The target, a cytidine deaminase family protein from Actinomycetes: MEDFEAHQLLKRAWAVRANAAVRGNRRVGASVLASNGQIYVGCNIQQKYHIGDVHAEVAAITAMVSMGGSKFSAIVVVSDGDGVPPCGACRDWILQFGAPDCIVLWCGENDGSSNQLPARDLMPYPPSFMPFP

The starting binder, an antibody Fv with residues numbered sequentially along each chain: VH: EVQLQESGPSLVKPSQTLSLTCSVTGDSKRAGRLSWIRKFPGNKLEYMGYIIYENLYLYHPSLKSRISITRDTSKNQHYLQLSSVTTEDTATYYCANWFLEYWGEGTLVTVSA VL: DIVLTQSPATLSVTPGDSVSLSCRASQSVEQSLHWYQQKSHESPRLLIKYRREEESGIPSRFSGSGSGTDFTLSINSVETEDFGMYFCQQDFLWPDTFGGGTKLEIK

The two are predicted to dock like this:
């Protein structure tokens, strides 16, 4: 991921986080760089009873797919306070819809809570690599 | 609360390297990623560059060949170096956190022969 | 680079007046436009982020609006402490850029 791309993804994720629909204080934003060169974004959307909560990562990926993008080469996830890595369900989405060498970056407002690594390192034996019956 | 303070020489001769330090006090967690901004005579502001993530830096394209932004986390200090200066580099130099919420006081640097 | 054009360059008003400052972008910056105040001999102060989100501690008389290419900072009932320079800034596309500023001065 080039420095310019990292900047664009970070700034877009922080901007969309401002729109998060949350019941608590934790706003999350996400951005993906699709193979078509476009950036798609999403923020977390929490429902009153939480059963249908949408995570920012999923929101960004659904925006990409709905607009005809695919195989993102990078995903950036930002959050209030400390950065938090994607949850297990979001890791599965990232591994299914990301490009083979997709990079995942997460960070927060606080320095020292950020990390960057290949998506393939997020989960051993992911179901998205298995043949679909 | 975080506080930022720029320091360095106020006068630099053309062709020399301008070197500034930004010292951070207070809540260092929110000031680990700093930006450098300068204000030219006539109120023109330029975003010079910043730390994106860890050791990942982004520089203004017009400055990329002459600028270096570094930090020393053990001293809570950030550094700006701008080489081969000309009189067009005369400006007030600011450090700020990357969200531009907290700004230093600014330091005027004059480049003259 | 995205050019931000602020107008008017100078705005002379009497305390108590309500004013609007304009910032126009050369291309859409969506919601990624921010407003700063800089008083004489002081550093810039963030007022409004993401076109309308007020920074903590900013008086409620300041408000922001607009999107895309046309943005407005409004000051309802200007106070004597409000005189100074106002800048808009975009961080939608690198390099981040600032407008040329509007000077708000006493009439």
């Amino acid at each position: 991921m080039e420095d310019f791309e990292a900047h664009q993804l970070l700034k877009r994720a922080w901007a969309v986080r401002a729109n998060a629909a949350v019941r608590g204080n934790r706003r999350v934003g996400a951005s993906v760089l699709a193979s078509n060169g476009q950036i798609y974004v999403g923020c977390n959307i929490q429902q009153k009873y939480h059963i249908g909560d949408v995570h920012a990562e999923v929101a960004a990926i659904t925006a990409m797919v709905s607009m005809g993008g695919s195989k993102f080469s990078a995903i950036v996830v930002v959050s209030d306070g400390d950065g938090v890595p994607p949850c297990g369900a979001c890791r599965d989405w990232i591994l299914q819809f990301g490009a083979p060498d997709c990079i995942v970056l997460w960070c927060g407002e606080n320095d020292g809570s950020s990390n960057q690594l290949p998506a393939r390192d997020l989960m051993p034996y992911p179901p998205s690599f298995m043949p679909f019956p | 609360e975080v506080q930022l303070q720029e320091s360095g020489p106020s006068l630099v001769k053309p062709s020399q390297t301008l070197s500034l330090t930004c010292s951070v006090t207070g809540d260092s967690k929110r000031a680990g990623r700093l930006s450098w901004i300068r204000k030219f005579p006539g109120n023109k502001l330029e975003y010079m560059g910043y730390i994106i993530y860890e050791n990942l830096y982004l520089y203004h394209p017009s400055l990329k060949s002459r600028i270096s932004i570094t930090r020393d986390t053990s001293k809570n200090q950030h550094y700006l170096q701008l080489s081969s200066v000309t009189t067009e580099d005369t400006a007030t130099y600011y450090c700020a956190n990357w969200f531009l919420e907290y700004w230093g006081e600014g330091t005027l640097v004059t480049v003259s022969a | 680079d995205i050019v931000l054009t602020q107008s008017p360059a100078t705005l002379s008003v009497t305390p108590g007046d309500s004013v609007s400052l304009s910032c126009r972008a050369s291309q859409s910056v969506e919601q990624s436009l921010h407003w700063y105040q800089q008083k004489s001999h002081e550093s810039p102060r963030l007022l409004i982020k993401y076109r309308r989100e007020e920074e903590s501690g900013i008086p409620s008389r300041f408000s922001g609006s607009g999107s895309g290419t046309d943005f407005t900072l409004s000051i309802n009932s200007v106070e004597t402490e409000d005189f100074g320079m106002y800048f808009c800034q975009q961080d939608f596309l690198w390099p981040d850029t600032f407008g040329g500023g509007t000077k708000l001065e006493i009439k």

The site combines a helical stretch from Asp3 to Asn19, the strand residues Leu105, Cys107 and Gly108, and loop residues including Arg27, Glu109, Asn110, Asp111 and Ser114. All structures and outcomes here are computed, and none is measured.

At the outset, heavy-chain Trp98 lies against target Leu10, Lys11 and Trp14, while heavy-chain Tyr50 hydrogen-bonds to target His7. The light-chain CDR3 loop meets the same helical stretch, and heavy-chain Arg33 and Tyr53 reach the neighboring loop and strand. Each candidate is built on the best design so far, the incumbent, and compared with it.

The first candidate, light-chain D96G, is disfavored by the calculation. Asp96 hydrogen-bonds to target His7, whereas glycine has no side chain to offer and makes no lasting contact. Light-chain Gln31 also loses its bond to the backbone of target Ala15. A new salt bridge from heavy-chain Arg30 to target Glu109 apparently does not compensate.

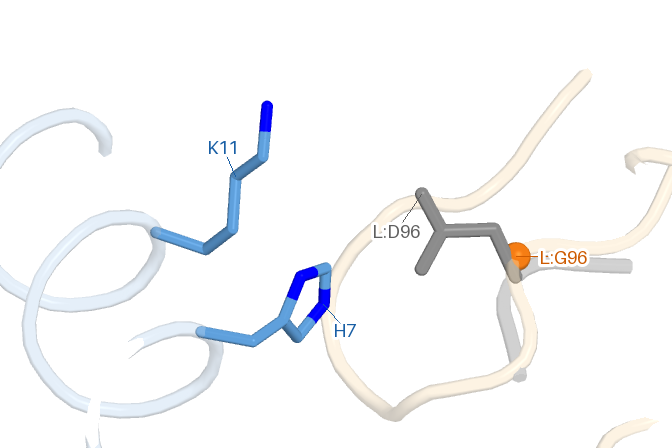
Light-chain D96G near target His7 and Lys11, with the old side chain in gray, the new in orange and target residues in blue. The close-ups each come from a single predicted structure, whose polar contacts are dashed; only those that persist from model to model count as bonds in the text.

Light-chain W94T leaves predicted affinity about the same. Tryptophan rests against target Phe4 and His7 and bonds to Gln8 through its backbone. Threonine still touches Phe4 and hydrogen-bonds to both His7 and Gln8, so polar contacts may be making up for the lost aromatic surface. The starting design remains the incumbent.

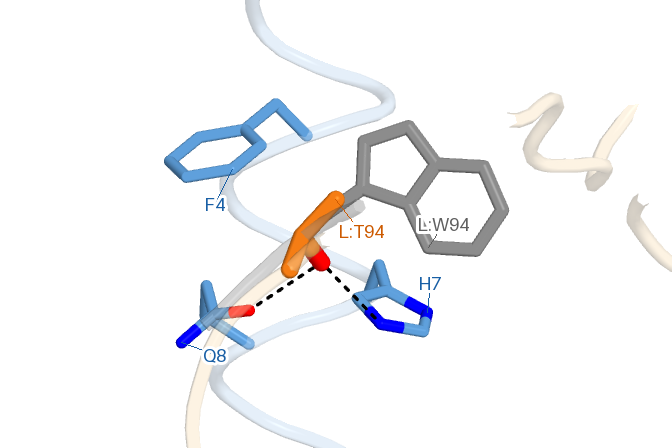
Light-chain W94T with target Phe4, His7 and Gln8.

Heavy-chain F99T + light-chain D91H ranks far lower. Threonine fails to keep the phenylalanine's contact with target Trp14, and histidine offers only a hydrogen bond to target Lys11 where aspartate formed a salt bridge. Light-chain Asp96 takes over the pairing with that lysine, but heavy-chain Trp98 no longer rests against it. Either edit, or both, could be responsible.

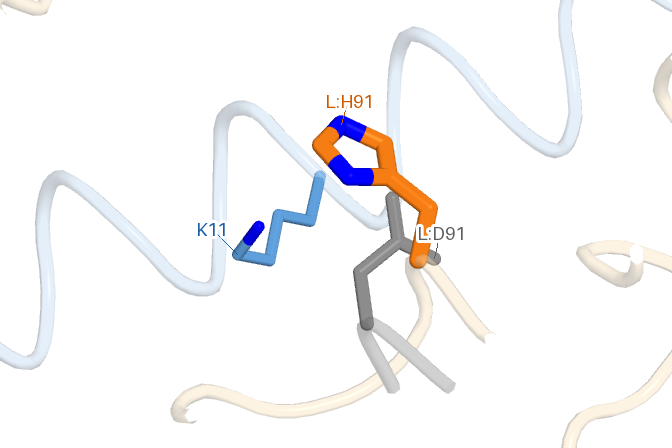
Light-chain D91H with target Lys11.

Heavy-chain R33F + light-chain D91Y is inferior by the score. Arginine's hydrogen bond to the backbone of target Glu109 gives way to phenylalanine lying against Asp111 and Gly112. Tyrosine touches target Lys11 but cannot balance its charge, and light-chain Asp96 again steps in. Both candidates lacking Asp91 fare worse, which suggests that its charge is useful, though neither tests it alone.

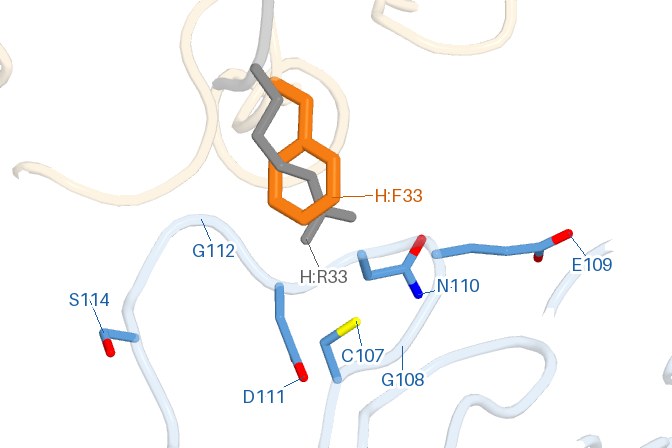
Heavy-chain R33F beside target Cys107 through Gly112 and Ser114.

With heavy-chain L56K + light-chain D96Y, predicted affinity decreases sharply. In the incumbent, Leu56 touches target Asp3 and Asp96 bonds to target His7. The candidate yields no reliable binding arrangement, so there are no new contacts to interpret. A bulky tyrosine may crowd the space by His7, but the lysine could also be at fault.

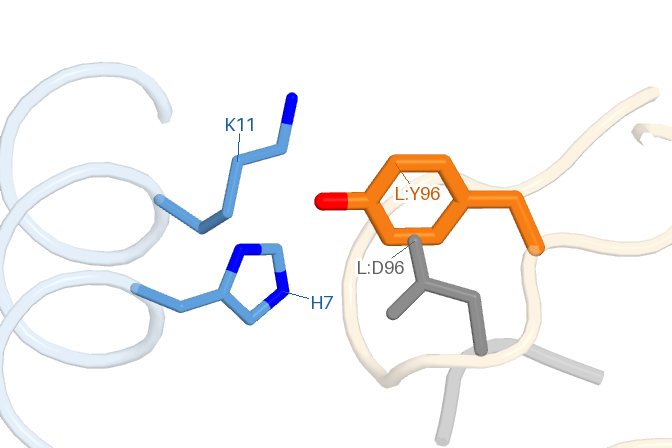
Light-chain D96Y with target His7 and Lys11.

Heavy-chain G32R ranks level with the incumbent. Glycine has no persistent contact here, while arginine lies against target Asp111, and the neighboring heavy-chain Arg33 gains a salt bridge to that aspartate. Positive charge seems a natural match for this acidic loop, yet the added contacts bring no clear advantage, and the edit is dropped.

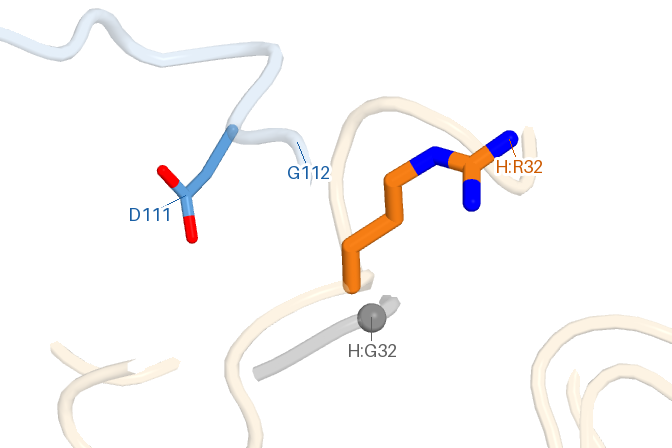
Heavy-chain G32R with target Asp111 and Gly112.

Heavy-chain G32S likewise makes little difference to the score. Serine adds hydrogen bonds to the backbone of target Gly112 and Ser113, while heavy-chain Trp98 loses touch with target Trp14. The gain and loss may cancel, and bonds to a loop often yield little because they replace bonds to water. Glycine stays.

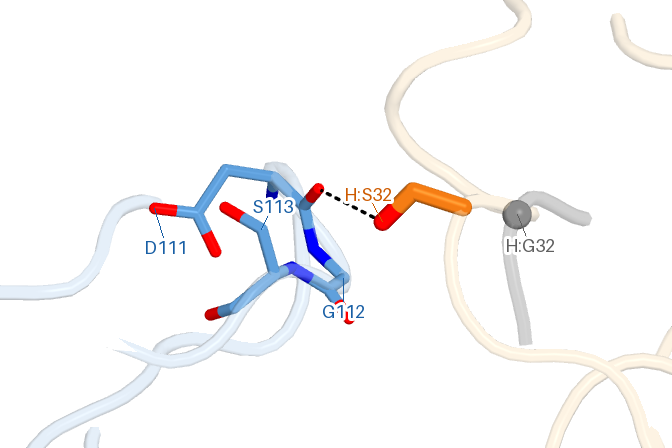
Heavy-chain G32S with target Asp111, Gly112 and Ser113.

Light-chain Y50R is strongly disfavored by the calculation. The tyrosine ring covers target Ala15, but arginine finds no stable partner. The binder shifts, and light-chain Gln31 loses its bond to the Ala15 backbone. A flat ring probably suits this small nonpolar patch better than a flexible, charged side chain does.

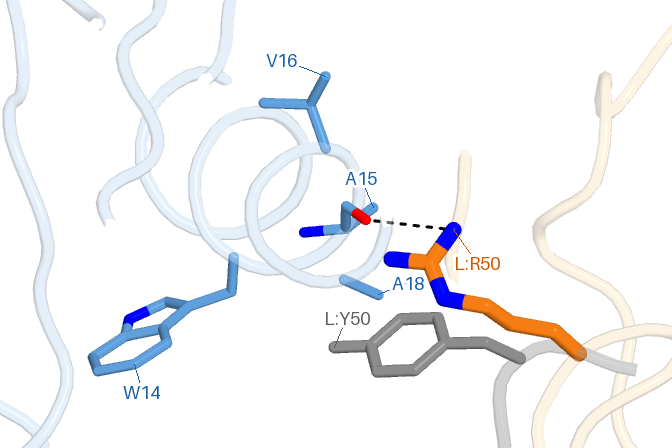
Light-chain Y50R near target Trp14, Ala15, Val16 and Ala18.

Heavy-chain Y53L ranks higher. Leucine keeps the tyrosine's contacts with target Leu105, Ser114 and Gln116 and adds Asn115. Elsewhere, heavy-chain Arg30 pairs with target Glu109 and the heavy-chain Trp98 backbone bonds to Lys11, although light-chain Gln31 and Phe92 lose hydrogen bonds to the helix. The smaller aliphatic side chain may fit more comfortably against Leu105 and let the rest of the binder settle. This candidate becomes the incumbent.

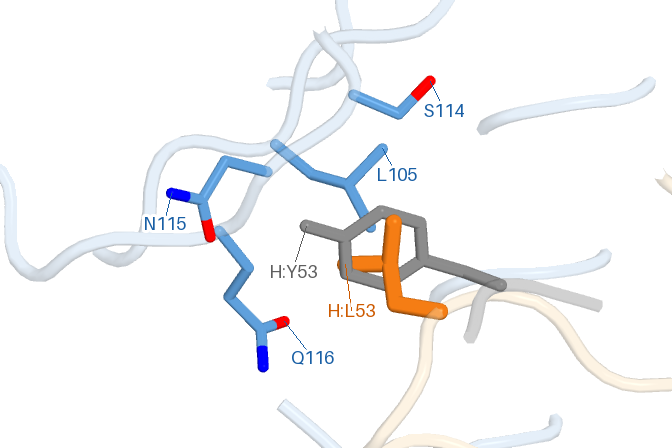
Heavy-chain Y53L with target Leu105, Ser114, Asn115 and Gln116.

Heavy-chain L58H ranks much worse. Histidine retains the leucine's contacts with target Asp3, Phe4 and His7 and even adds a hydrogen bond to the Asp3 backbone. The heavy-chain CDR1 loop gains bonds too, but heavy-chain Leu53 parts from target Leu105 and Ser114, and heavy-chain Ile52 from Asp3. Burying a polar ring beside Phe4 while loosening nearby packing plausibly costs more than the new bonds return.

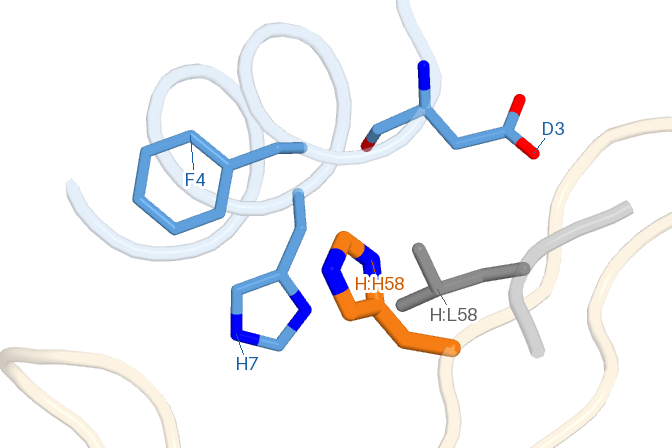
Heavy-chain L58H with target Asp3, Phe4 and His7.

For heavy-chain I52N, predicted affinity is essentially unchanged. Isoleucine touches target Asp3, while asparagine has no consistent contact. The binder repositions: heavy-chain Leu53 trades target Leu105 for Gly112, and heavy-chain Arg30 trades its Glu109 salt bridge for a hydrogen bond to Asn110. The alternative arrangement appears comparable, and the incumbent keeps Ile52.

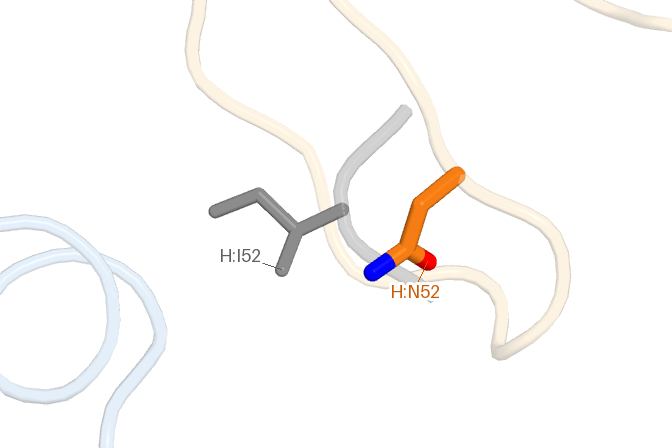
Heavy-chain I52N, with the old binder laid onto the new pose and no target residue near enough to draw.

Heavy-chain G32A + light-chain W94G is far inferior by the score. Gly32 only grazes target Asp111, and alanine makes no dependable contact. At light-chain position 94, glycine preserves the backbone bond to target Gln8 but gives up the packing against Phe4, His7 and Gln8. Since threonine, which kept side-chain contacts, was tolerated, that bare surface is a likely cause, although the alanine may contribute.

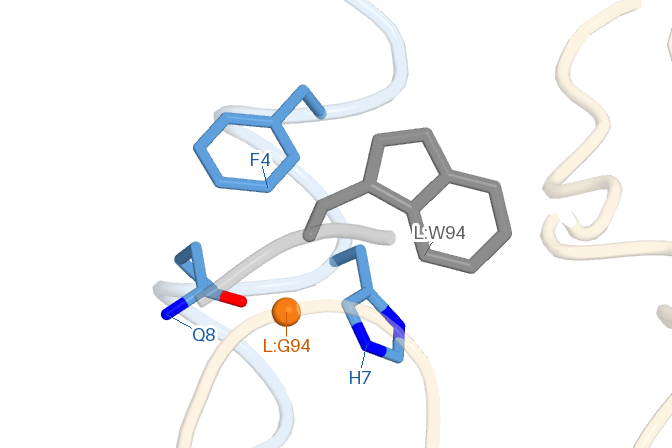
Light-chain W94G with target Phe4, His7 and Gln8.

Heavy-chain R33K is neither favored nor disfavored by the calculation. In the incumbent, arginine forms a salt bridge with target Asp111 and a hydrogen bond to Ser114. Lysine keeps the Ser114 bond and lies against Gly112, so this particular salt bridge seems dispensable when a long basic side chain remains. Arginine is retained.

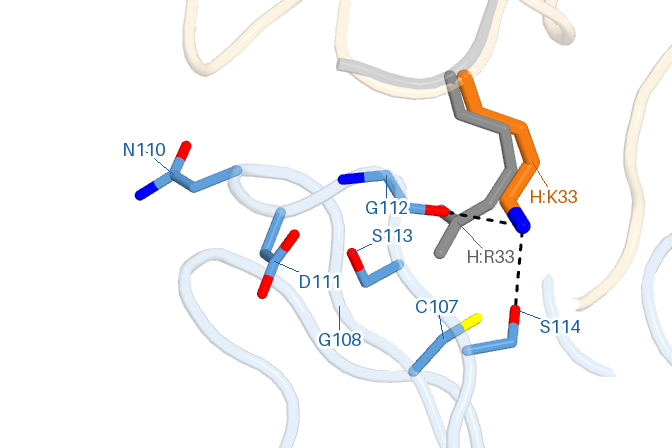
Heavy-chain R33K among target Cys107, Gly108 and Asn110 through Ser114.

With heavy-chain Y57K + light-chain L93N, predicted affinity increases. Heavy-chain position 57 only brushes target Asp3, whether tyrosine or lysine. Light-chain Leu93 scarcely reaches target Gln8, whereas asparagine hydrogen-bonds to both Gln8 and Arg12, a natural use of an amide on a polar helix face. Light-chain Gln31 regains its bond to target Ala15, and the heavy-chain Gly32 backbone bonds to Asp111, while heavy-chain Arg33 and Leu53 let go of Ser114. The asparagine is the more visible change, but lysine could help through longer-range attraction to Asp3. Both edits pass into the new incumbent.

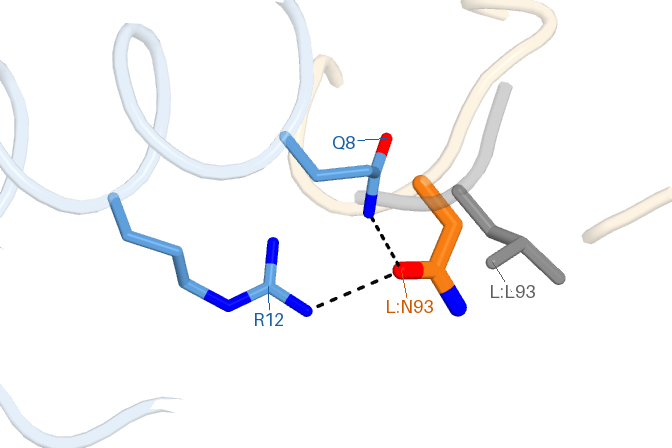
Light-chain L93N with target Gln8 and Arg12.

Heavy-chain G32E ranks lower. Glycine's backbone bond to target Asp111 is replaced by glutamate lying against that residue and bonding to the Gly112 backbone. Heavy-chain Lys29 and Arg33 also lose bonds to the target backbone, at Asp111 and Gly108. Because arginine and serine were tolerated here in the starting design, negative charge beside Asp111 is a likelier problem than size alone.

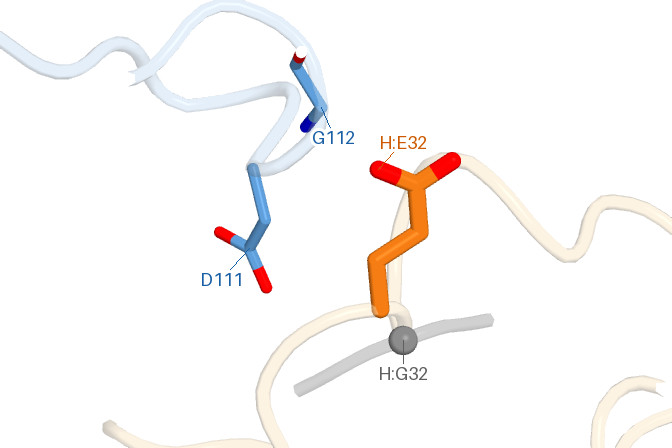
Heavy-chain G32E with target Asp111 and Gly112.

The best design overall carries heavy-chain Y53L + heavy-chain Y57K + light-chain L93N. It ranks far higher than the starting design, and its interface is predicted with confidence.

Its sequence: VH: EVQLQESGPSLVKPSQTLSLTCSVTGDSKRAGRLSWIRKFPGNKLEYMGYIILENLKLYHPSLKSRISITRDTSKNQHYLQLSSVTTEDTATYYCANWFLEYWGEGTLVTVSA VL: DIVLTQSPATLSVTPGDSVSLSCRASQSVEQSLHWYQQKSHESPRLLIKYRREEESGIPSRFSGSGSGTDFTLSINSVETEDFGMYFCQQDFNWPDTFGGGTKLEIK

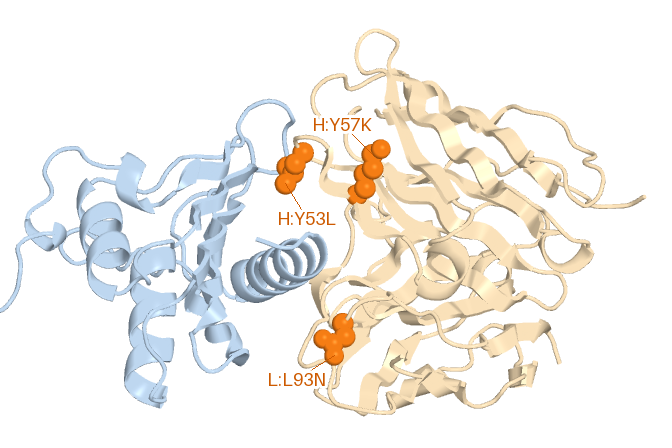
The final complex, with the target in pale blue, the binder in pale orange and the side chains that differ from the start as orange spheres.

The predictions favor a binder that covers the nonpolar parts of the target helix with rings and aliphatic side chains. Heavy-chain Trp98 and Phe99 and light-chain Tyr50 gather around target Trp14, with the tyrosine also covering Ala15 and Ala18. Near target Phe4 and His7, heavy-chain position 58 prefers leucine to histidine, and light-chain position 94 appears to need a side chain that reaches the surface, whether tryptophan or threonine. Against target Leu105, heavy-chain position 53 does better with leucine than with tyrosine.

The polar parts of the helix call for matched partners: heavy-chain Tyr50 for target His7, light-chain Asp91 for Lys11, and light-chain Asn93 for Gln8 and Arg12, though the evidence for the latter two comes from paired edits. Light-chain Asp96 is worth keeping even though it is not among the final model's contacts. Toward the acidic loop at target Glu109 and Asp111, the favored design presents heavy-chain Arg30, a basic residue at heavy-chain position 33, and backbone hydrogen bonds from the surrounding CDR1 residues.

The calculations argue against an acid at heavy-chain position 32, arginine at light-chain position 50, and glycine at light-chain position 96 or, less certainly, 94. They also caution against adding hydrogen bonds at the expense of existing nonpolar packing.